Nanobody variants against ribosomal protein uL23

The target is uL23, a protein of the large ribosomal subunit of Methanococcus maripaludis.

Target sequence: MDAFDVIKTPIVSEKTMKLIEEENRLVFYVERKATKADVRAAIKELFDAEVADINTSITPKGKKKAYITLKDEYNAGEVAASLGIY

Starting nanobody (VHH): QVQLQESGGGLVQAGGSLRLSCAASGYISRNFAMGWYRQAPGKEREFVAAISRGGSTRYADSVKGRFTISRDNAKNTVYLQMNSLKPEDTAVYYCAAVNALNRFDVGYWGQGTQVTVSS

Predicted starting complex, target first:
Amino acid sequence: MDAFDVIKTPIVSEKTMKLIEEENRLVFYVERKATKADVRAAIKELFDAEVADINTSITPKGKKKAYITLKDEYNAGEVAASLGIY
Amino acid sequence: QVQLQESGGGLVQAGGSLRLSCAASGYISRNFAMGWYRQAPGKEREFVAAISRGGSTRYADSVKGRFTISRDNAKNTVYLQMNSLKPEDTAVYYCAAVNALNRFDVGYWGQGTQVTVSS
């Protein structure tokens, strides 16, 4: 699956900013049909970053959220800054 | 302050080739997708090519098959190999650091390098 079709938009809130700073974790809406493997591959392709852990959930409106913890060698804050979040 | 520096522009005959280079800061090279854009006199700046951090490429239809974007992450440098050049490729070419999720959301521009293709 094309990485641009997997990762949709960053989710920006007070809670997600704390996840970036405290847990090295980014939160995105992702393609509903995307697997965790698709998400991992997309993060590598888009940001050249390796993922330590992925959790997903489905919202009441049917959108898929992915909580993506990067390996310690990578900085979620820098990724977020390049996306205009900070 | 200059965070992107293009080089390699010049005058070339139609059918010829030219390679553009863009040196970027380590921060920019590490965190952004990189792209090339161009602007001919009297026209709007238009997308030419982009490359993601992981190496995936995209091209404008007008240059597909003739231009190749590449990057050397160790040197923080992006290249645009331009083959089979045509007079309509004449423009100022800009290197850009772009949002990885939106190639039209440019965070940083280079100063530009002139490419002129003569018949």

The site on the target combines helix residues, including Phe4, Asp5, Glu45, Leu46, Phe47, Glu78, Ser82 and Leu83, with Phe28 on a strand and Asp2, Ile7 and Asp48 in loops. All structures and changes in binding described here are computed predictions, not experimental observations.

Each step alters the binding loops (CDR1, CDR2 and CDR3) of the parent, the best design so far, and is judged against it. Numbering is sequential along each chain and follows no antibody scheme.

Q: What does G54K + A100S, in CDR2 and CDR3, do to the starting design?

A: It is predicted to weaken binding. The changes add a long, positive side chain and a small hydroxyl group, but neither design can be placed reliably on the target, so contacts offer no explanation.

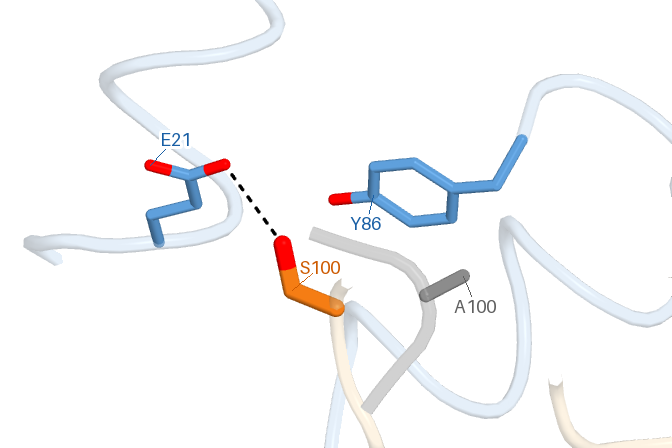
A100S near target Glu21 and Tyr86, with the parent laid onto the variant's pose, the old side chain in gray, the new in orange and target residues in blue. Dashes in these pictures mark polar contacts in a single prediction; a bond that most other predictions lack is treated as absent in the text.

Q: How does R53Y + S56N, both in CDR2, compare with the parent?

A: The predicted effect is negative. The loop trades a positive charge for an aromatic ring and a hydroxyl for an amide. Its position on the target is uncertain before and after.

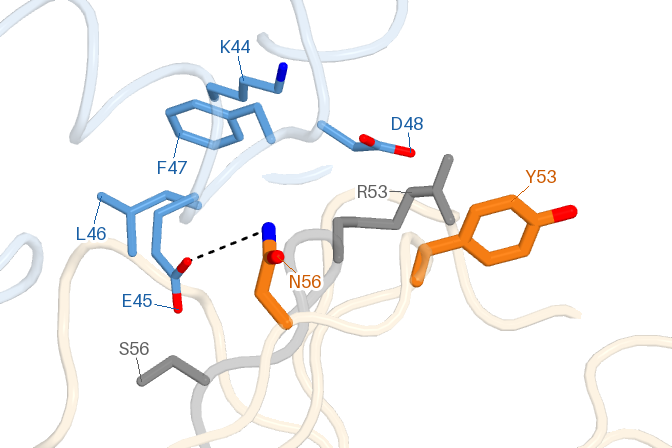
R53Y + S56N beside the target stretch from Lys44 to Asp48.

Q: What follows from F32Q + N99I, in CDR1 and CDR3?

A: This variant is less likely to bind, by the model. CDR1 loses an aromatic ring and CDR3 swaps an amide for a branched hydrocarbon, with no dependable interface to show which matters.

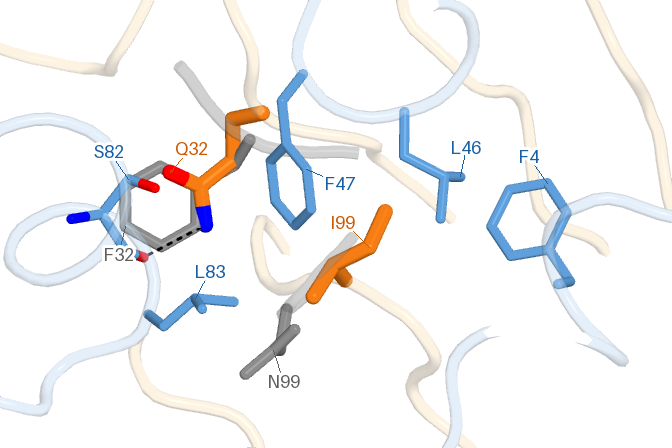
F32Q + N99I near target Phe4, Phe47, Ser82 and Leu83, with the parent laid onto the variant's pose.

Q: How does N31A + L101Q, also in CDR1 and CDR3, fare?

A: Predicted binding weakens. One change trims a polar side chain and the other makes a hydrophobic one polar. The model still cannot settle how the nanobody sits.

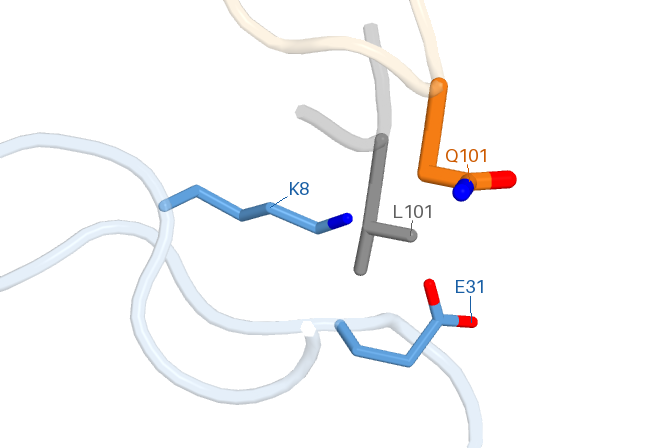
L101Q near target Lys8 and Glu31, with the parent overlaid on the variant's pose.

Q: What is the effect of N31I + R58K, in CDR1 and CDR2?

A: The pair is predicted to weaken binding. Binder position 31 turns hydrophobic, while position 58 keeps its charge but loses arginine's broad guanidinium group. No trustworthy contacts are available to explain the result.

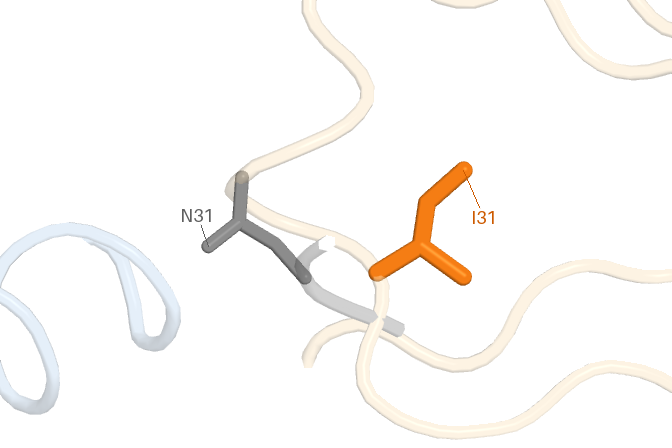
N31I with the parent overlaid on the variant's pose and no target residue near enough to draw.

Q: What happens with R58K + N99W, in CDR2 and CDR3?

A: The predicted effect is negative. The same lysine now accompanies a bulky indole ring in CDR3, and the placement remains unresolved. The starting design is still the parent.

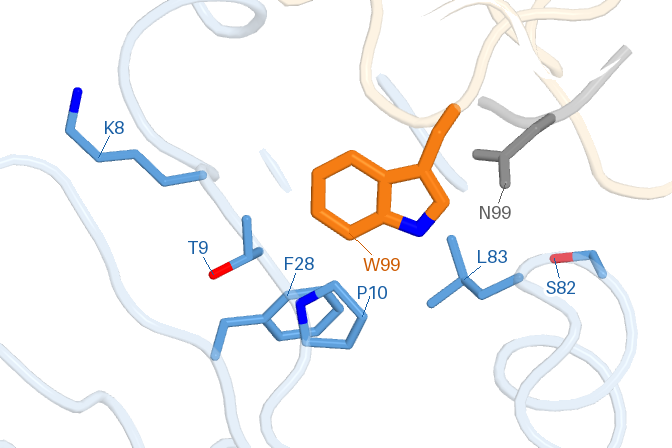
N99W with target Lys8, Pro10, Phe28, Ser82 and Leu83.

Q: How does F32Y + R103F, in CDR1 and CDR3, fare?

A: It is predicted to strengthen binding greatly. The nanobody now takes a well-defined position, with its Tyr32 against target Ser82 and its Phe103 against target Phe4. A phenyl ring plausibly suits that hydrophobic partner better than a charged arginine does, although the two changes cannot be credited separately. Both pass into the new parent.

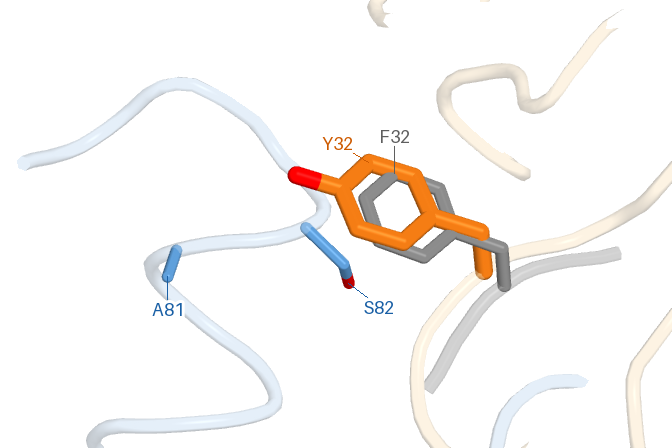
F32Y beside target Ala81 and Ser82.

Q: What does G54Y + R58D, both in CDR2, do?

A: The variant is far less likely to bind, by the model. In the parent, Gly54 makes a backbone hydrogen bond with target Glu45, while Arg58 forms salt bridges with target Asp2 and Asp5 and rests on target Phe4. The variant has no reliable placement. Aspartate would probably be repelled by those acids, and tyrosine may crowd the close backbone approach.

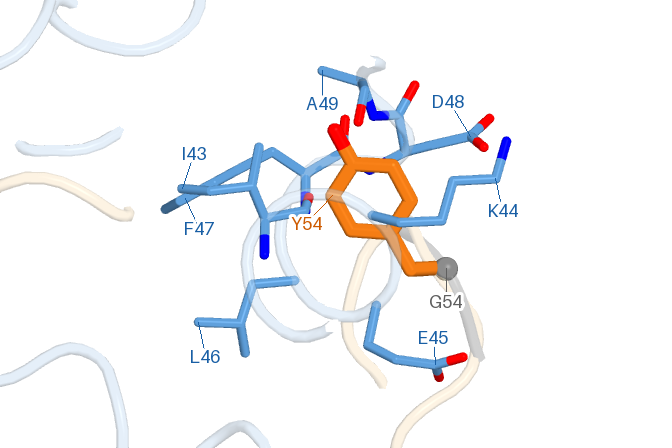
G54Y laid onto the parent's pose, beside target Ile43 through Ala49.

Q: How does A100V + D105Y, both in CDR3, compare?

A: It is predicted to weaken binding. Binder Ala100 only grazes target Phe4, Phe47 and Leu83, whereas valine presses against target Phe4, Leu46 and Phe47. Binder Asp105 brushes target Leu83, and tyrosine there finds no lasting partner. Added hydrophobic contact is thus no guarantee of improvement, and the contacts leave the cause unclear.

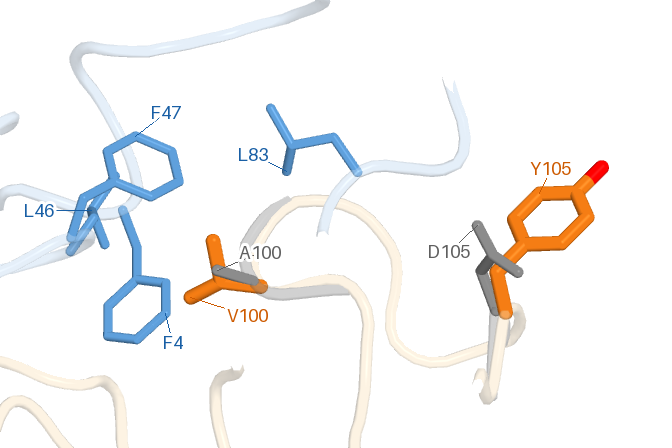
A100V + D105Y with target Phe4, Leu46, Phe47 and Leu83.

Q: What comes of G54R + R58K in CDR2?

A: The predicted effect is strongly negative. Binder Arg54 keeps the backbone bond to target Glu45 and gains a salt bridge with target Asp48, but lies near the like charge of target Lys44. Binder Lys58 holds target Asp2 and Phe4 while losing the bridge to Asp5. Binder Ser52 and Ser56 gain bonds to target Glu45, yet binder Arg53 loses its backbone bond to target Leu46, suggesting a loop shift that costs more than it gains.

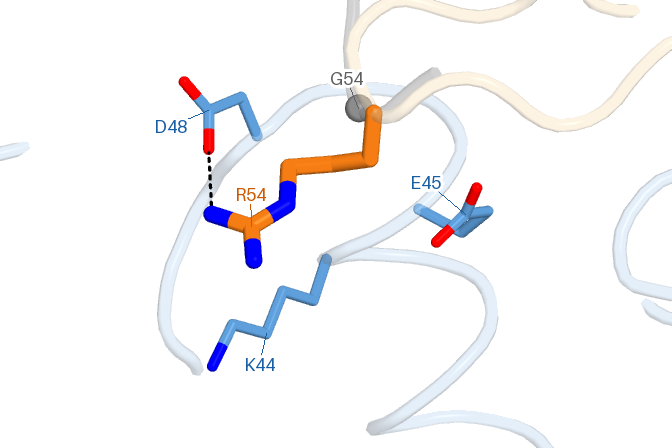
G54R with target Lys44, Glu45 and Asp48.

Q: What is the effect of R53W + N99A, in CDR2 and CDR3?

A: Predicted binding falls sharply. Binder Arg53 hydrogen-bonds to the backbone of target Leu46 and Phe47 and lies against Phe47 and Asp48; tryptophan retains only the Asp48 contact. Binder Asn99 touches target Leu83 and bonds to its backbone, whereas alanine merely skims target Ser82. Binder Asn31 also loses its bond to that serine. A new salt bridge from binder Arg30 to target Asp48 apparently cannot make up for these hydrogen bonds.

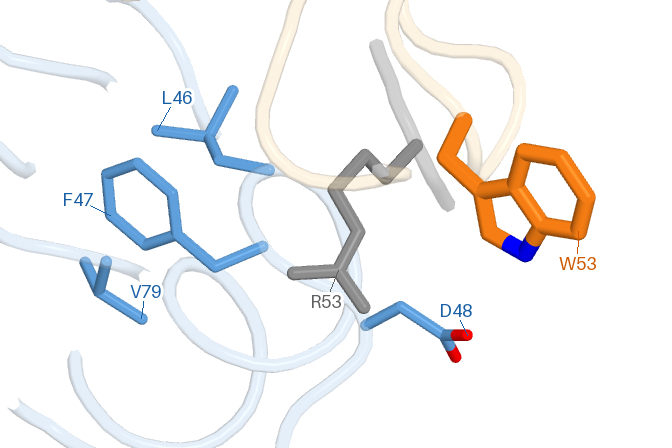
R53W with target Leu46, Phe47, Asp48 and Val79.

Q: What happens with N99L + A100V in CDR3?

A: Binding is predicted to weaken greatly. The parent's contacts around target Leu83 give way to an uncertain placement. Leucine is close to asparagine in size, but its side chain cannot hydrogen-bond to the target backbone. That may be the cost, though the valine could also contribute.

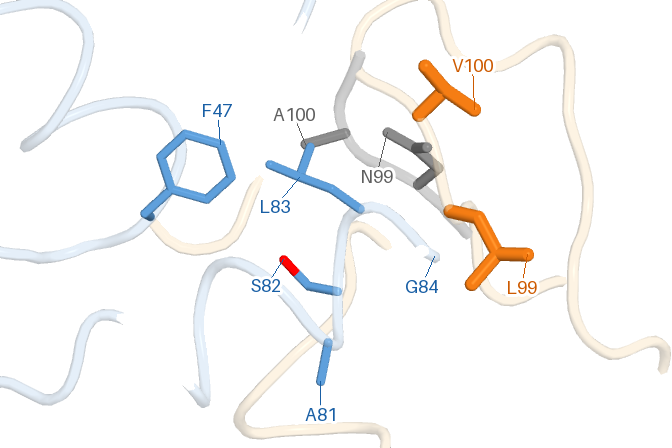
N99L + A100V with target Phe47 and Ala81 through Gly84.

Q: How does R53K + F104D, in CDR2 and CDR3, compare?

A: This variant is more likely to bind, by the model. Binder Lys53 keeps the backbone bond with target Leu46 and the packing against Phe47 and Asp48, giving up only arginine's bond to the Phe47 backbone. Neither residue at binder position 104 touches the target consistently, so the contacts do not account for the gain. Both changes are carried forward.

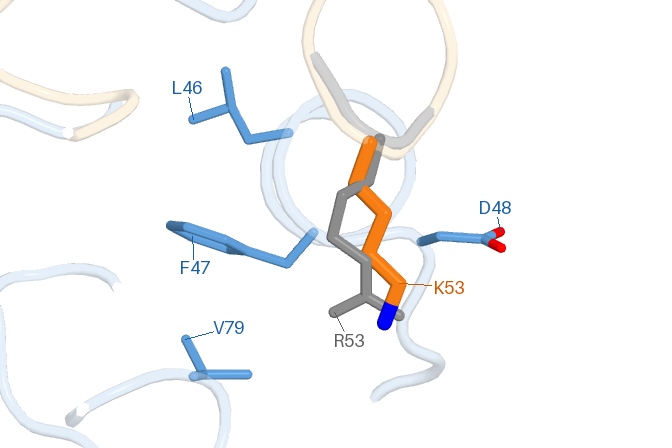
R53K with target Leu46, Phe47, Asp48 and Val79.

Q: What follows from N31D + R58Y, in CDR1 and CDR2?

A: The model predicts a large loss of binding. The parent's Asn31 bonds with target Ser82 and its Arg58 pairs with target Asp2 and Asp5, but the variant cannot be positioned with confidence. Tyrosine cannot form those salt bridges, and an extra negative charge may be unwelcome at this acidic site.

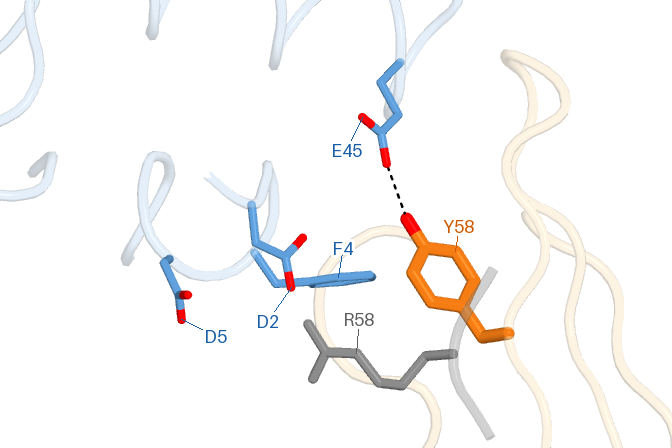
R58Y with target Asp2, Phe4, Asp5 and Glu45.

Q: What does K53V + S56A, both in CDR2, do?

A: The predicted effect is positive. Binder Val53 preserves the backbone bond to target Leu46 and the packing against Phe47 and Asp48, so a long, charged side chain seems unnecessary. Binder Ala56 stays on target Phe4 without serine's bond to target Glu45. Elsewhere, binder Asn31 gains contact with target Glu78, and binder Leu101 loses contact with target Phe47. No single contact clearly explains the improvement, and the pair enters the parent.

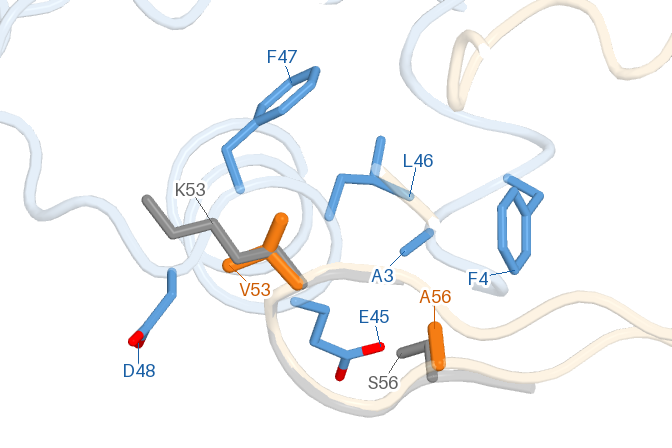
K53V + S56A with target Phe4 and Glu45 through Asp48.

Q: How does S52G + A56V, in the same loop, fare?

A: Predicted binding is essentially unchanged. Binder Ser52 bonds to the backbone of target Glu45 and leans on target Leu46, where glycine makes only faint contact. Binder Val56 reaches beyond target Phe4 to Ala3, Glu45 and Leu46, and binder Gly55 gains a backbone bond with target Glu45. Losses and gains may cancel, and the parent is kept.

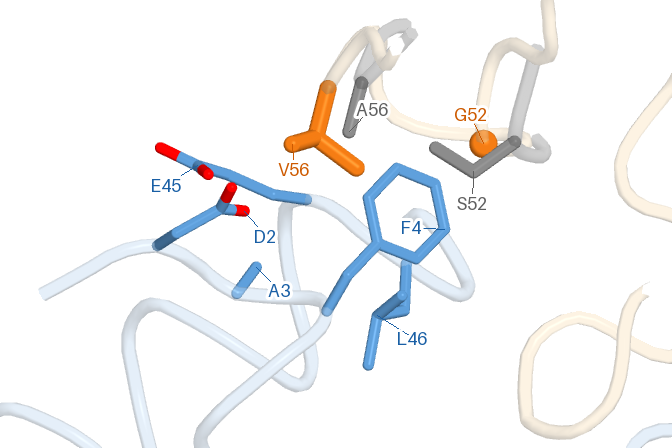
S52G + A56V with target Ala3, Phe4, Glu45 and Leu46.

Q: What comes of Y27H + L101R, in CDR1 and CDR3?

A: The variant is much less likely to bind, by the model. Binder Leu101 nestles against target Ile7, Phe28 and Leu83. Arginine instead bonds to the backbone of target Phe4, Ile7 and Lys8 and no longer packs against Phe28 or Leu83. Binder His27 loses tyrosine's faint touch on target Ala81, and binder Arg58 loses its bridge to target Asp5. Putting a charge in a hydrophobic patch probably outweighs the new bonds.

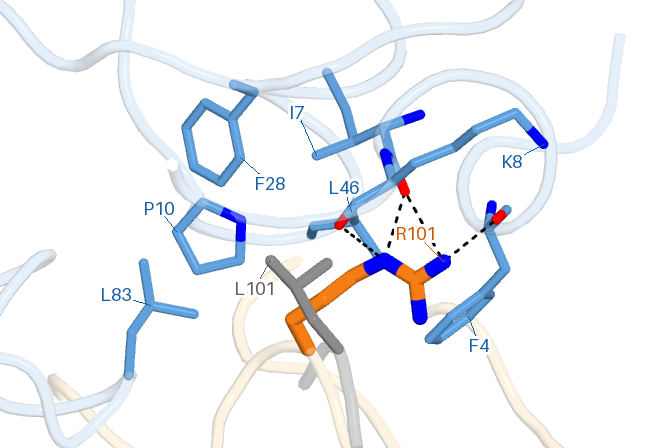
L101R with target Phe4, Ile7, Lys8, Phe28 and Leu83.

Q: What is the effect of Y27L + V53M, in CDR1 and CDR2?

A: It is predicted to weaken binding substantially. Binder Met53 keeps the backbone bond but lies against target Leu46 and Phe47 instead of Phe47 and Asp48. Binder Leu27 lacks tyrosine's light contact with target Ala81, and binder Asn31 leaves target Glu78, as it does in the previous step. Tyr27 might help shape CDR1, but these modest shifts do not fully explain so large a drop.

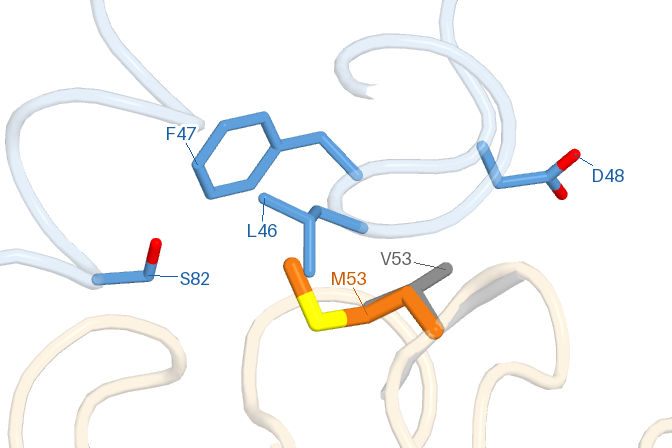
V53M with target Leu46, Phe47, Asp48 and Ser82.

Q: How does G54F + L101A, in CDR2 and CDR3, compare?

A: The predicted effect is strongly negative, and the nanobody's position becomes uncertain. Alanine is probably too short to replace leucine against target Ile7, Phe28 and Leu83, while phenylalanine adds bulk where glycine meets the backbone of target Glu45. Either change could be responsible.

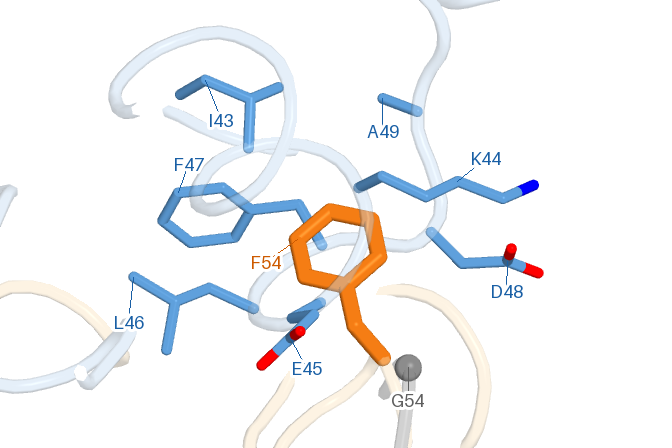
G54F laid onto the parent's pose, beside target Ile43 through Ala49.

The best design overall is the parent formed by K53V + S56A. Relative to the start it carries F32Y + R53V + S56A + R103F + F104D, has a confidently modelled interface and is predicted to bind far better.

Final sequence: QVQLQESGGGLVQAGGSLRLSCAASGYISRNYAMGWYRQAPGKEREFVAAISVGGATRYADSVKGRFTISRDNAKNTVYLQMNSLKPEDTAVYYCAAVNALNFDDVGYWGQGTQVTVSS

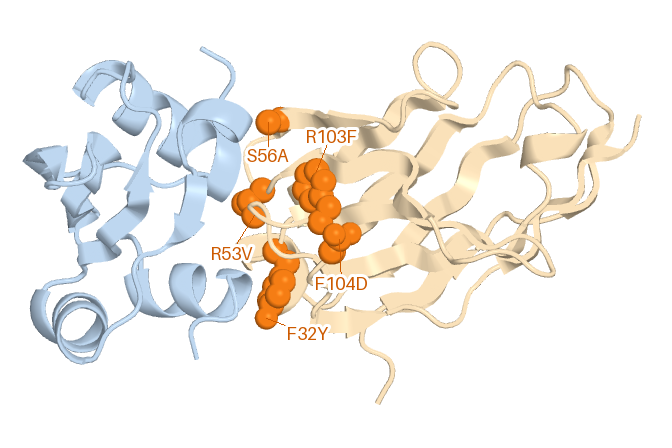
The whole final complex, with the target in pale blue, the binder in pale orange and side chains that differ from the start as orange spheres.

Against this target, the predictions favor hydrophobic packing combined with hydrogen bonds to exposed backbone. Binder Leu101 covers target Ile7, Phe28 and Leu83, while the binder's aromatic Phe103 and small Ala56 meet target Phe4. Binder Asn31 and Tyr32 engage target Ser82, and the amide of binder Asn99 bonds to the backbone of target Leu83. In CDR2, a small Ser52, a compact Val53 and Gly54 follow the backbone of target Glu45 and Leu46. Positive charge is favored where it meets acids, with binder Arg58 at target Asp2 and Asp5 and binder Arg30 at target Glu78.

In the binder, the predictions disfavor bulk at position 54, aromatics or methionine at 53, nonpolar residues at 99, polar or very short ones at 101, and every tested replacement of Arg58, even lysine. Because all changes come in pairs, these preferences are inferences from recurring patterns.